# A helical minibinder against a Bacterioplanoides BLUF protein

The binder covers a surface of the target with two chemical characters. One side presents H33, L36 and T38, near the N-terminal M1. The other is a largely acidic stretch from E85 to D92, which includes W91 and adjoins a helix bearing E134 and S137. The target is a BLUF domain-containing protein from an unclassified Bacterioplanoides, and the sequence used may be just one domain of it.

Target sequence: MPLVRLIYASKKTEDWNDSELESVIKSAQEHNHRHLVTGCLCFNRKYFMQCLEGSRSQVNLIYNRIIQDKRHKEVELMCYQYIDERDFGEWDMYYVPDSKITQELILKYSGVNDLDPYAMTNTGALRFLKEAVEQTSGIRT

The starting binder has 71 residues and meets this surface with two helices.

Starting sequence: SITYNILTAVKALFRYLMQQVDALAETGLVSPAEIRRIRRRIRKAFRPILRPLYAVAEEEAEEEEEEEEQQ

The two are predicted to dock like this:
């Protein structure tokens, strides 16, 4: 099965409760580990941006569940590509809150003082995530 | 599978090492720049180990899926 990378952005709903974040991350890490899916999740108060790497079938399955998840909205596919190797294979899900990222990096790719994935190109989103993991250890990976 | 178990173990070791680097960072004995360099070196060391393990584990998972569909 071919290896693919998928990047999407989404907006938190008004229903979002920050207390659920740790449980969501742990559940995703357990599911991803079992299905050989790796990736990175970056977020702030308004937005999520996530990269998924894995088999085409597993990444598509997870993405279908993501677009049906009611805890976010306006899911926008930014990148879907075949890849030869993983960029985030060390983690089942690398977790990066925007508070752990330098303002210089945010401005470089977002063009504003706040993390806004909707302002990024697809190649810019990937480069942002790859640089972001160099700035933090990843919380609870 | 044996491959999956090895992959799991290697990832657990990576996680342990990164946790130790986090603990080192909390001591303040090492600059933030040096901490970032240590993390980068650990990631660089693990990638060539993980790459073939993922390739074999994915092959094994596909074979299991095909066998289940035929039953």
């Amino acid at each position: 099965m071919p290896l693919v990378r998928l990047i999407y952005a989404s907006k938190k709903t008004e229903d979002w409760n920050d207390s659920e974040l740790e449980s969501v991350i742990k559940s995703a890490q357990e599911h991803n580990h079992r299905h050989l899916v790796t990736g990175c999740l970056c977020f702030n108060r308004k937005y999520f941006m996530q990269c998924l790497e894995g088999s085409r079938s597993q990444v598509n399955l997870i993405y279908n569940r993501i677009i049906q998840d009611k805890r976010h909205k306006e899911v926008e596919l930014m990148c879907y590509q075949y890849i030869d190797e993983r960029d985030f294979g060390e983690w089942d899900m690398y977790y990066v809150p925007d508070s752990k990222i330098t303002q210089e990096l945010i401005l470089k790719y977002s063009g504003v003082n706040d993390l806004d994935p909707y302002a990024m190109t697809n190649t810019g989103a990937l480069r942002f995530l790859k640089e972001a993991v160099e700035q933090t250890s990843g919380i609870r990976t | 599978s044996i491959t999956y178990n090895i992959l799991t173990a290697v990832k657990a070791l990576f996680r342990y090492l990164m946790q130790q680097v986090d603990a080192l960072a909390e001591t303040g004995l090492v600059s933030p720049a040096e901490i970032r360099r240590i993390r980068r070196r650990i990631r660089k060391a693990f990638r060539p180990i993980l790459r073939p393990l993922y390739a074999v584990a994915e092959e094994e998972a596909e074979e299991e899926e095909e066998e289940e569909e035929q039953q």

All structures and binding changes described here are computed predictions, and none has been observed experimentally. Edits always refer to binder residues. Each variant is built on, and compared with, the parent sequence, meaning the best design up to that point.

## The contact faces of the two helices

The variant combining F14->N, R39->K, R51->H and E62->D is predicted to bind far more weakly. In the parent, F14 lies against target E90 and W91, R39 rests on S137, R51 forms a salt bridge with E85, and E62 hydrogen-bonds to the backbone of M1. The variant has no reliable placement on the target. Replacing an aromatic ring with a small amide is a plausible cause, although the four edits cannot be separated.

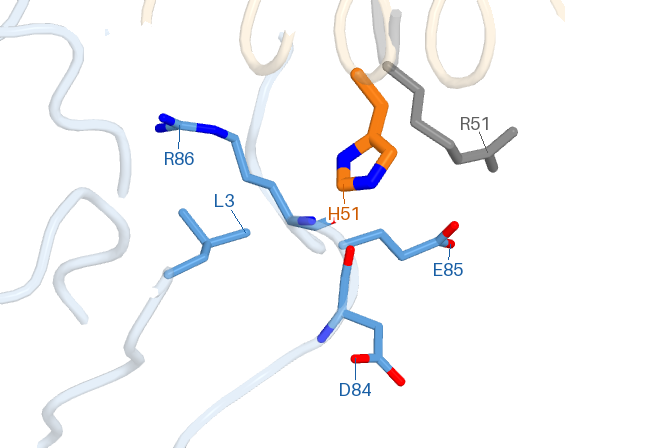
R51->H is overlaid on the earlier design's pose near target E85 and R86, with the old side chain gray, the new one orange and target residues blue. These views use one predicted model apiece and draw its polar contacts as dashes; the text goes by what most predictions agree on, which may be fewer bonds.

L7->F alone is predicted to weaken binding greatly. L7, in helix 1, only grazes target L36, yet phenylalanine leaves the binder without a well-defined pose. So light a contact does not explain the result, but the larger ring may crowd the interface or disturb the binder's own packing.

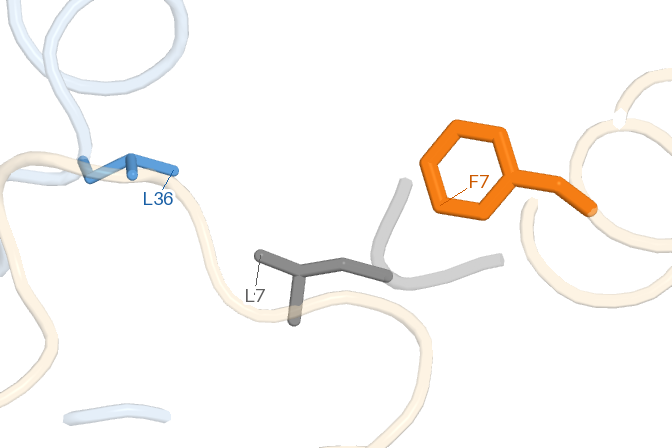
L7->F is overlaid on the earlier design's pose beside target L36.

## The far end of helix 2 and its neighbours

With E59->R, the binder comes out ahead in the prediction. Neither side chain keeps a lasting contact with the target, so no direct interaction accounts for the gain. The charge reversal may ease repulsion within the binder's glutamate-rich tail, or between the binder and the acidic target surface. R59 enters the parent sequence.

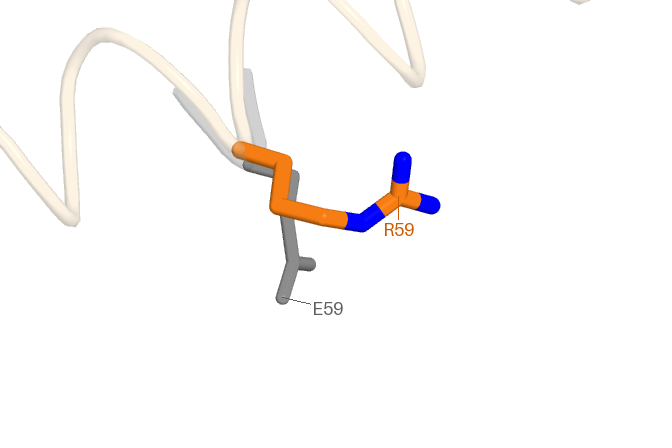
E59->R is shown with no target residue close enough to draw.

Together, F14->I, R47->K, Y54->W and E58->L are predicted to weaken binding. I14 still sits against target E90 and W91, and W54 keeps the hydrogen bond to the G89 backbone. K47, however, lacks arginine's salt bridge to target E90 and its hydrogen bond to the D87 backbone, while L58 trades a salt bridge with R86 for packing on M1. Binder T8 also loses its hydrogen bond to target H33. New packing elsewhere, such as binder M18 on target W91, apparently does not make up for these polar losses.

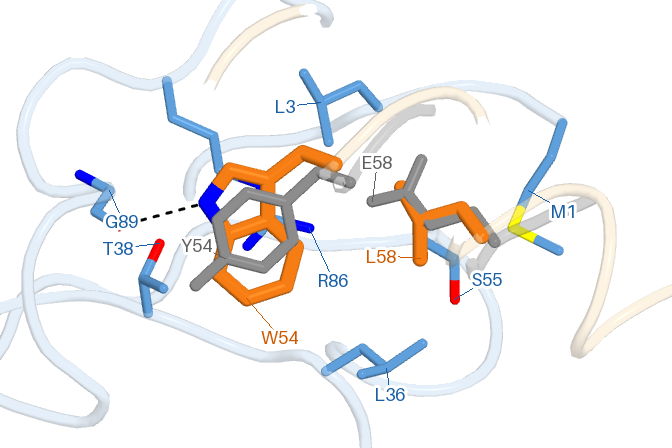
Y54->W and E58->L are shown with target M1, L36, T38, R86 and G89.

E62->R leaves predicted binding about the same. Glutamate hydrogen-bonds to the backbone of target M1, whereas arginine simply leans against that residue. This bond at the rim of the site therefore seems dispensable, and the parent is retained.

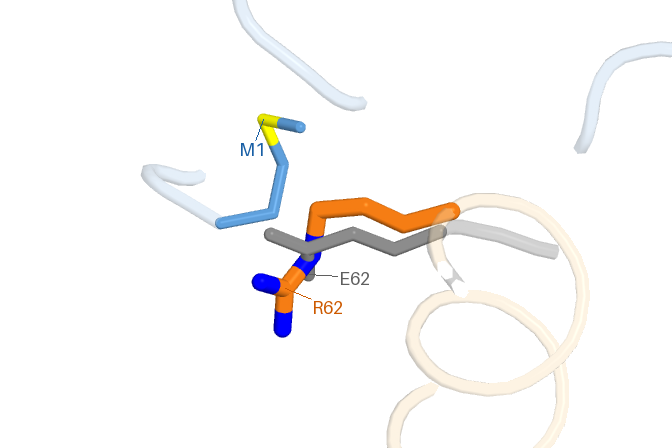
E62->R is shown next to target M1.

## Positions around target H33 and L36

A variant carrying Y4->F, R15->Y, R36->V and A61->M comes out level with the parent in the prediction. Without the hydroxyl, F4 cannot hydrogen-bond to target H33, but its ring still covers H33 and L36. Y15 gains packing on target R140, M61 reaches H35, L36 and Q58, and binder position 36 stays clear of the target. Either these changes matter little or their effects cancel. None is carried forward.

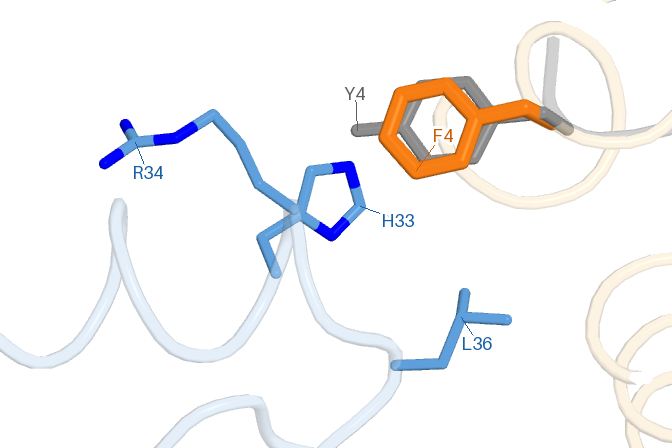
Y4->F is shown with target H33, R34 and L36.

The set K11->F, D22->S, R40->S and Y54->F falls far behind in the prediction. In the parent, K11 pairs with target D92, D22 hydrogen-bonds to S137, and R40 brushes E134. Y54 nestles among target L36, T38, R86 and G89, with a hydrogen bond to the G89 backbone. No dependable pose emerges for the variant, perhaps because phenylalanine can supply neither the charge at 11 nor the hydroxyl at 54.

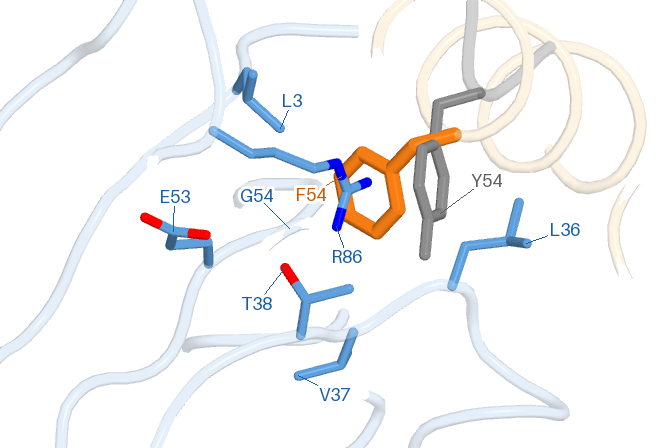
Y54->F is overlaid on the earlier design's pose among target L36, T38 and R86.

## Positions along the acidic stretch

Y4->M, K11->E, L50->H and E62->Y together give much weaker predicted binding. They replace the ring on target H33 and L36, the salt bridge to D92, the leucine lying on E90 and the hydrogen bond to M1. The binder's position becomes uncertain. K11->E is a natural suspect, since it would set one carboxylate against another, but it is not tested alone.

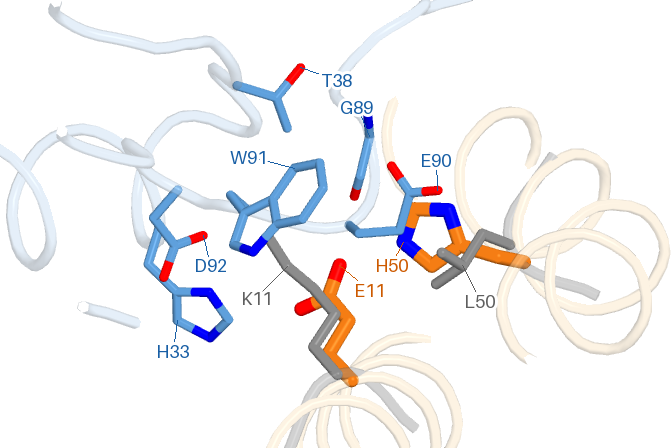
K11->E and L50->H are overlaid on the earlier design's pose near target E90, W91 and D92.

A55->D makes essentially no difference to predicted binding. This helix 2 position has no persistent target contact with either residue, and the parent stays as it is. The added negative charge is tolerated, which cautions against reading the earlier gain at position 59 as a simple matter of net charge.

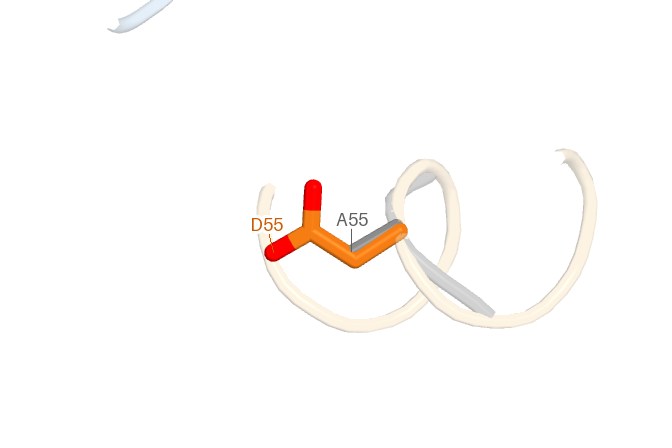
A55->D is shown with no target residue near enough to appear.

The combination D22->Y, R39->Q, R43->K and Y54->E is predicted to weaken binding severely. D22 and R39 contact target S137 in the parent. R43 does more, forming salt bridges with target E90 and E134, hydrogen-bonding to the D87 backbone and packing on W91. Lysine keeps the charge but lacks the flat guanidinium group that can serve several partners at once. That loss, or replacing the Y54 ring with an acid, may be why the variant finds no settled pose.

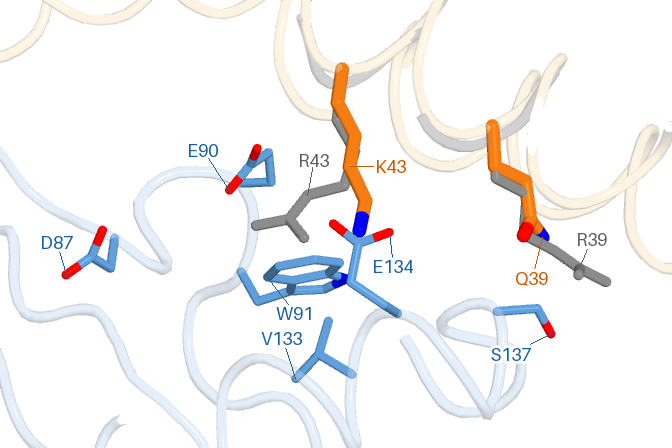
R43->K and R39->Q are overlaid on the earlier design's pose near target D87, E90, W91, E134 and S137.

With Y4->S, F14->Y, R15->I and R47->N, the binder is predicted to bind much more weakly. R15 has no regular target contact to lose. Serine, though, is too small to cover target H33 and L36, asparagine lacks the reach and charge that R47 offers D87 and E90, and Y14 adds a hydroxyl where the parent packs on E90 and W91. The variant cannot be placed with confidence, so these remain possible causes only.

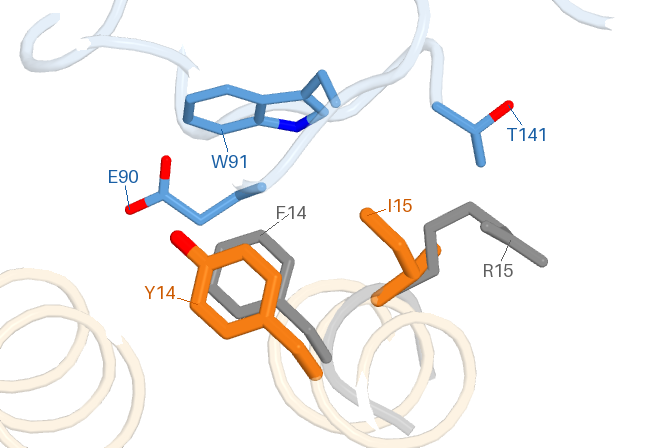
R15->I and F14->Y are overlaid on the earlier design's pose with target E90, W91 and T141.

## The middle of helix 2

R39->T, R43->N, R51->Q and E62->R put the binder far behind in the prediction. N43 makes only a glancing contact with target E90, in place of arginine's network with D87, E90, W91 and E134. T39 skims target G138 and I139, and binder D22 loses its hydrogen bond to S137. Q51 exchanges the salt bridge with target E85 for packing and a hydrogen bond to the R86 backbone, while R62 rests on M1. Since E62->R is neutral alone and position 43 loses the most, R43->N is the likeliest cause.

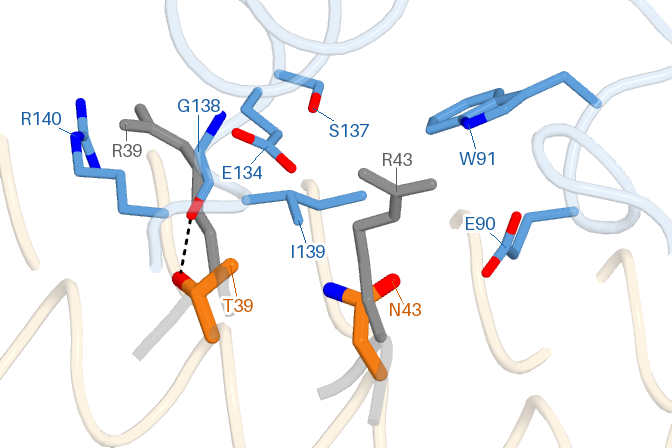
R43->N and R39->T are shown with target E90, W91, E134, S137 and G138.

Predicted binding weakens sharply with K11->D, R43->T, R51->S and Y54->L. The first three edits remove the positive partners of target D92, of E90 and E134, and of E85, respectively. The fourth removes the ring that lies on target L36 and T38, along with its hydrogen bond to G89. No clear pose results, and no single edit can be blamed.

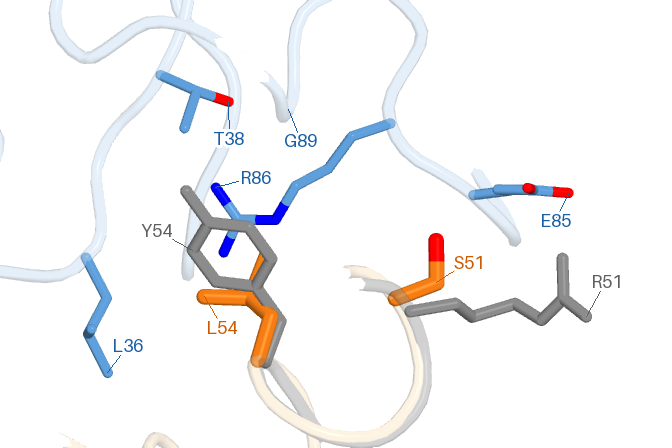
Y54->L and R51->S are overlaid on the earlier design's pose near target L36, T38, E85, R86 and G89.

R39->T, R51->N and V56->A together are predicted to strengthen binding. T39 packs on target S137 as arginine does, N51 replaces the salt bridge to E85 with a hydrogen bond, and position 56 remains off the interface. Binder D22 loses its hydrogen bond to target S137. These contacts do not explain the gain, but they suggest that arginine is unnecessary at 39 and 51, and they strengthen the case against R43->N above. All three edits join the parent sequence.

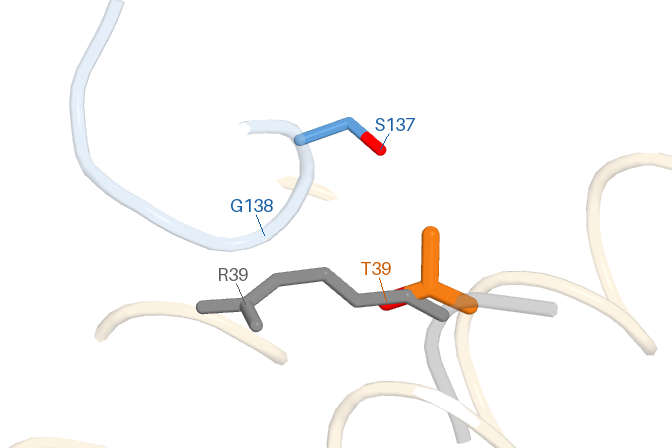
R39->T is shown beside target S137 and G138.

The variant with K11->Y, N51->R, Y54->R and E58->A comes out well behind in the prediction, by a large margin. It alters the salt bridge to target D92, the hydrogen bond to E85, the tyrosine among L36, T38, R86 and G89, and the packing of E58 on L36. Its pose is unreliable. Earlier parents accommodate R51, so suspicion falls more on the other edits, including an arginine at 54 that would face target R86.

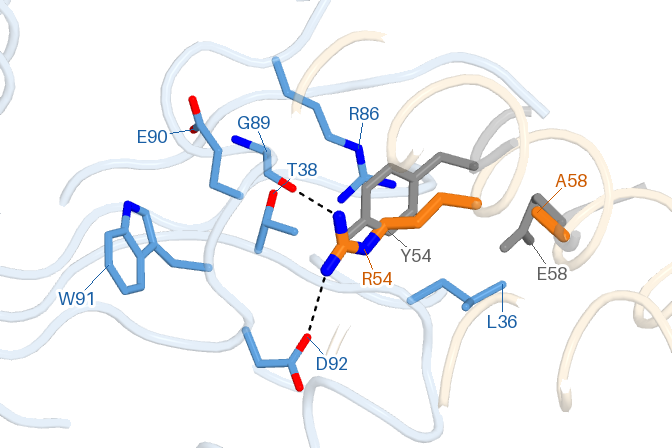
Y54->R and E58->A are shown with target L36, T38, R86 and G89.

## Helix 1 and the flanks of the site

F14->L, A25->M and R43->Y are jointly predicted to weaken binding a great deal. In the parent, F14 and R43 both lie against target E90 and W91, while A25 just reaches G138. Tyrosine offers a flat surface but cannot reproduce arginine's salt bridge with target E90. This may contribute to the lack of a trustworthy pose, as may the lost ring at 14 or the added bulk at 25.

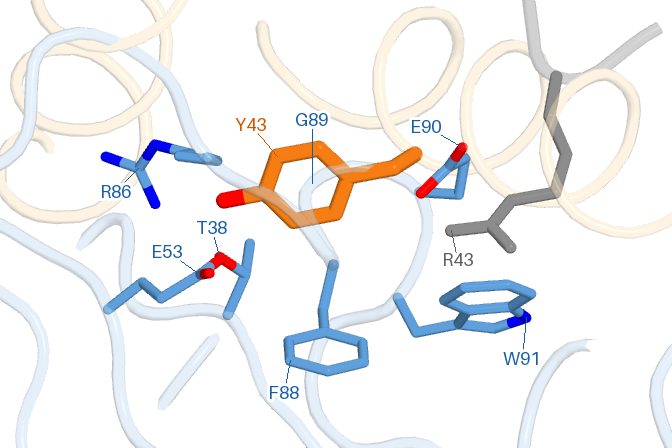
R43->Y is overlaid on the earlier design's pose near target R86, G89, E90 and W91.

On its own, L7->R is predicted to make the binder bind far more weakly. Leucine's faint contact with target L36 gives way to a complex with no consistent arrangement. Both an aromatic and a charged replacement thus fare poorly here, which suggests that the position needs a compact hydrophobic side chain despite its slight contact.

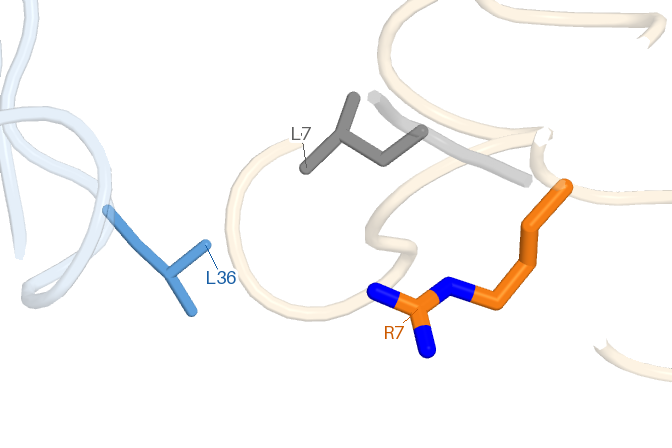
L7->R is overlaid on the earlier design's pose next to target L36.

With K44->R, N51->A, A61->R and E62->R, the binder is predicted to bind more tightly. Position 44 stays out of contact, A51 gives up the hydrogen bond to target E85, and R62 only grazes M1. R61 gains packing on target Q58, and binder E58 shifts from target L36 to a hydrogen bond with S55. These new contacts may help, as may alanine's preference for helices, but no edit is isolated. All four are kept.

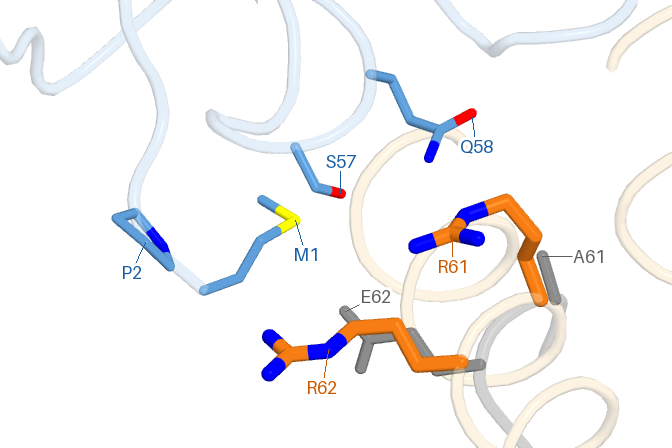
E62->R and A61->R are shown with target M1, P2, S57 and Q58.

## What the target asks of a binder

The best design overall differs from the start by R39->T, K44->R, R51->A, V56->A, E59->R, A61->R and E62->R. It has a confidently modelled interface and is predicted to bind far more tightly than the starting binder.

Final sequence: SITYNILTAVKALFRYLMQQVDALAETGLVSPAEIRRITRRIRRAFRPILAPLYAAAERERREEEEEEEQQ

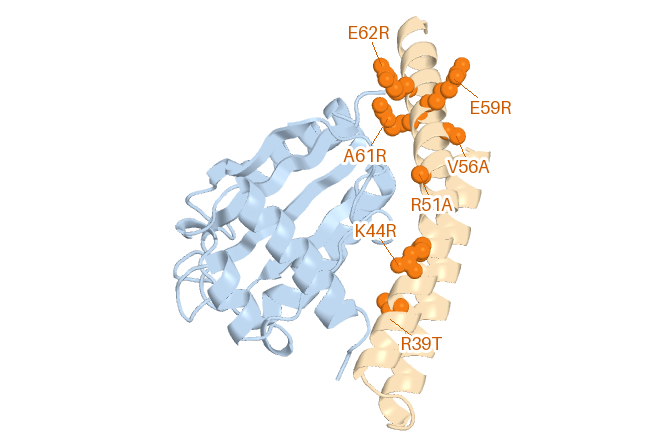
The whole final complex is shown with the target pale blue, the binder pale orange and the side chains that differ from the start as orange spheres.

Along the acidic stretch, the predictions favor long, positively charged side chains on the binder. R43 and R47 pair with target E90 and hydrogen-bond to the D87 backbone, K11 pairs with D92, and R40 pairs with E134 in the final design. Binder F14 and L50 add nonpolar packing on target E90, with F14 also covering W91.

On the other side, the predictions favor aromatic rings that also make hydrogen bonds. Binder Y54 packs on target L36, T38 and R86 while bonding to the G89 backbone. Binder Y4 covers target L36 and H33, and both it and T8 hydrogen-bond to H33, although phenylalanine at 4 is tolerated in one combination.

The periphery allows more freedom. Predicted binding improves in designs with small residues at binder positions 39, 51 and 56 and arginines at 44, 59, 61 and 62, though only R59 is shown to help by itself. The clearest thing to avoid is replacing L7 with a bulkier or charged residue. Every variant that alters K11, F14, R43, R47, L50 or Y54 also comes out behind in the prediction. That evidence comes entirely from combined edits, but it favors leaving this group intact and varying the positions around it.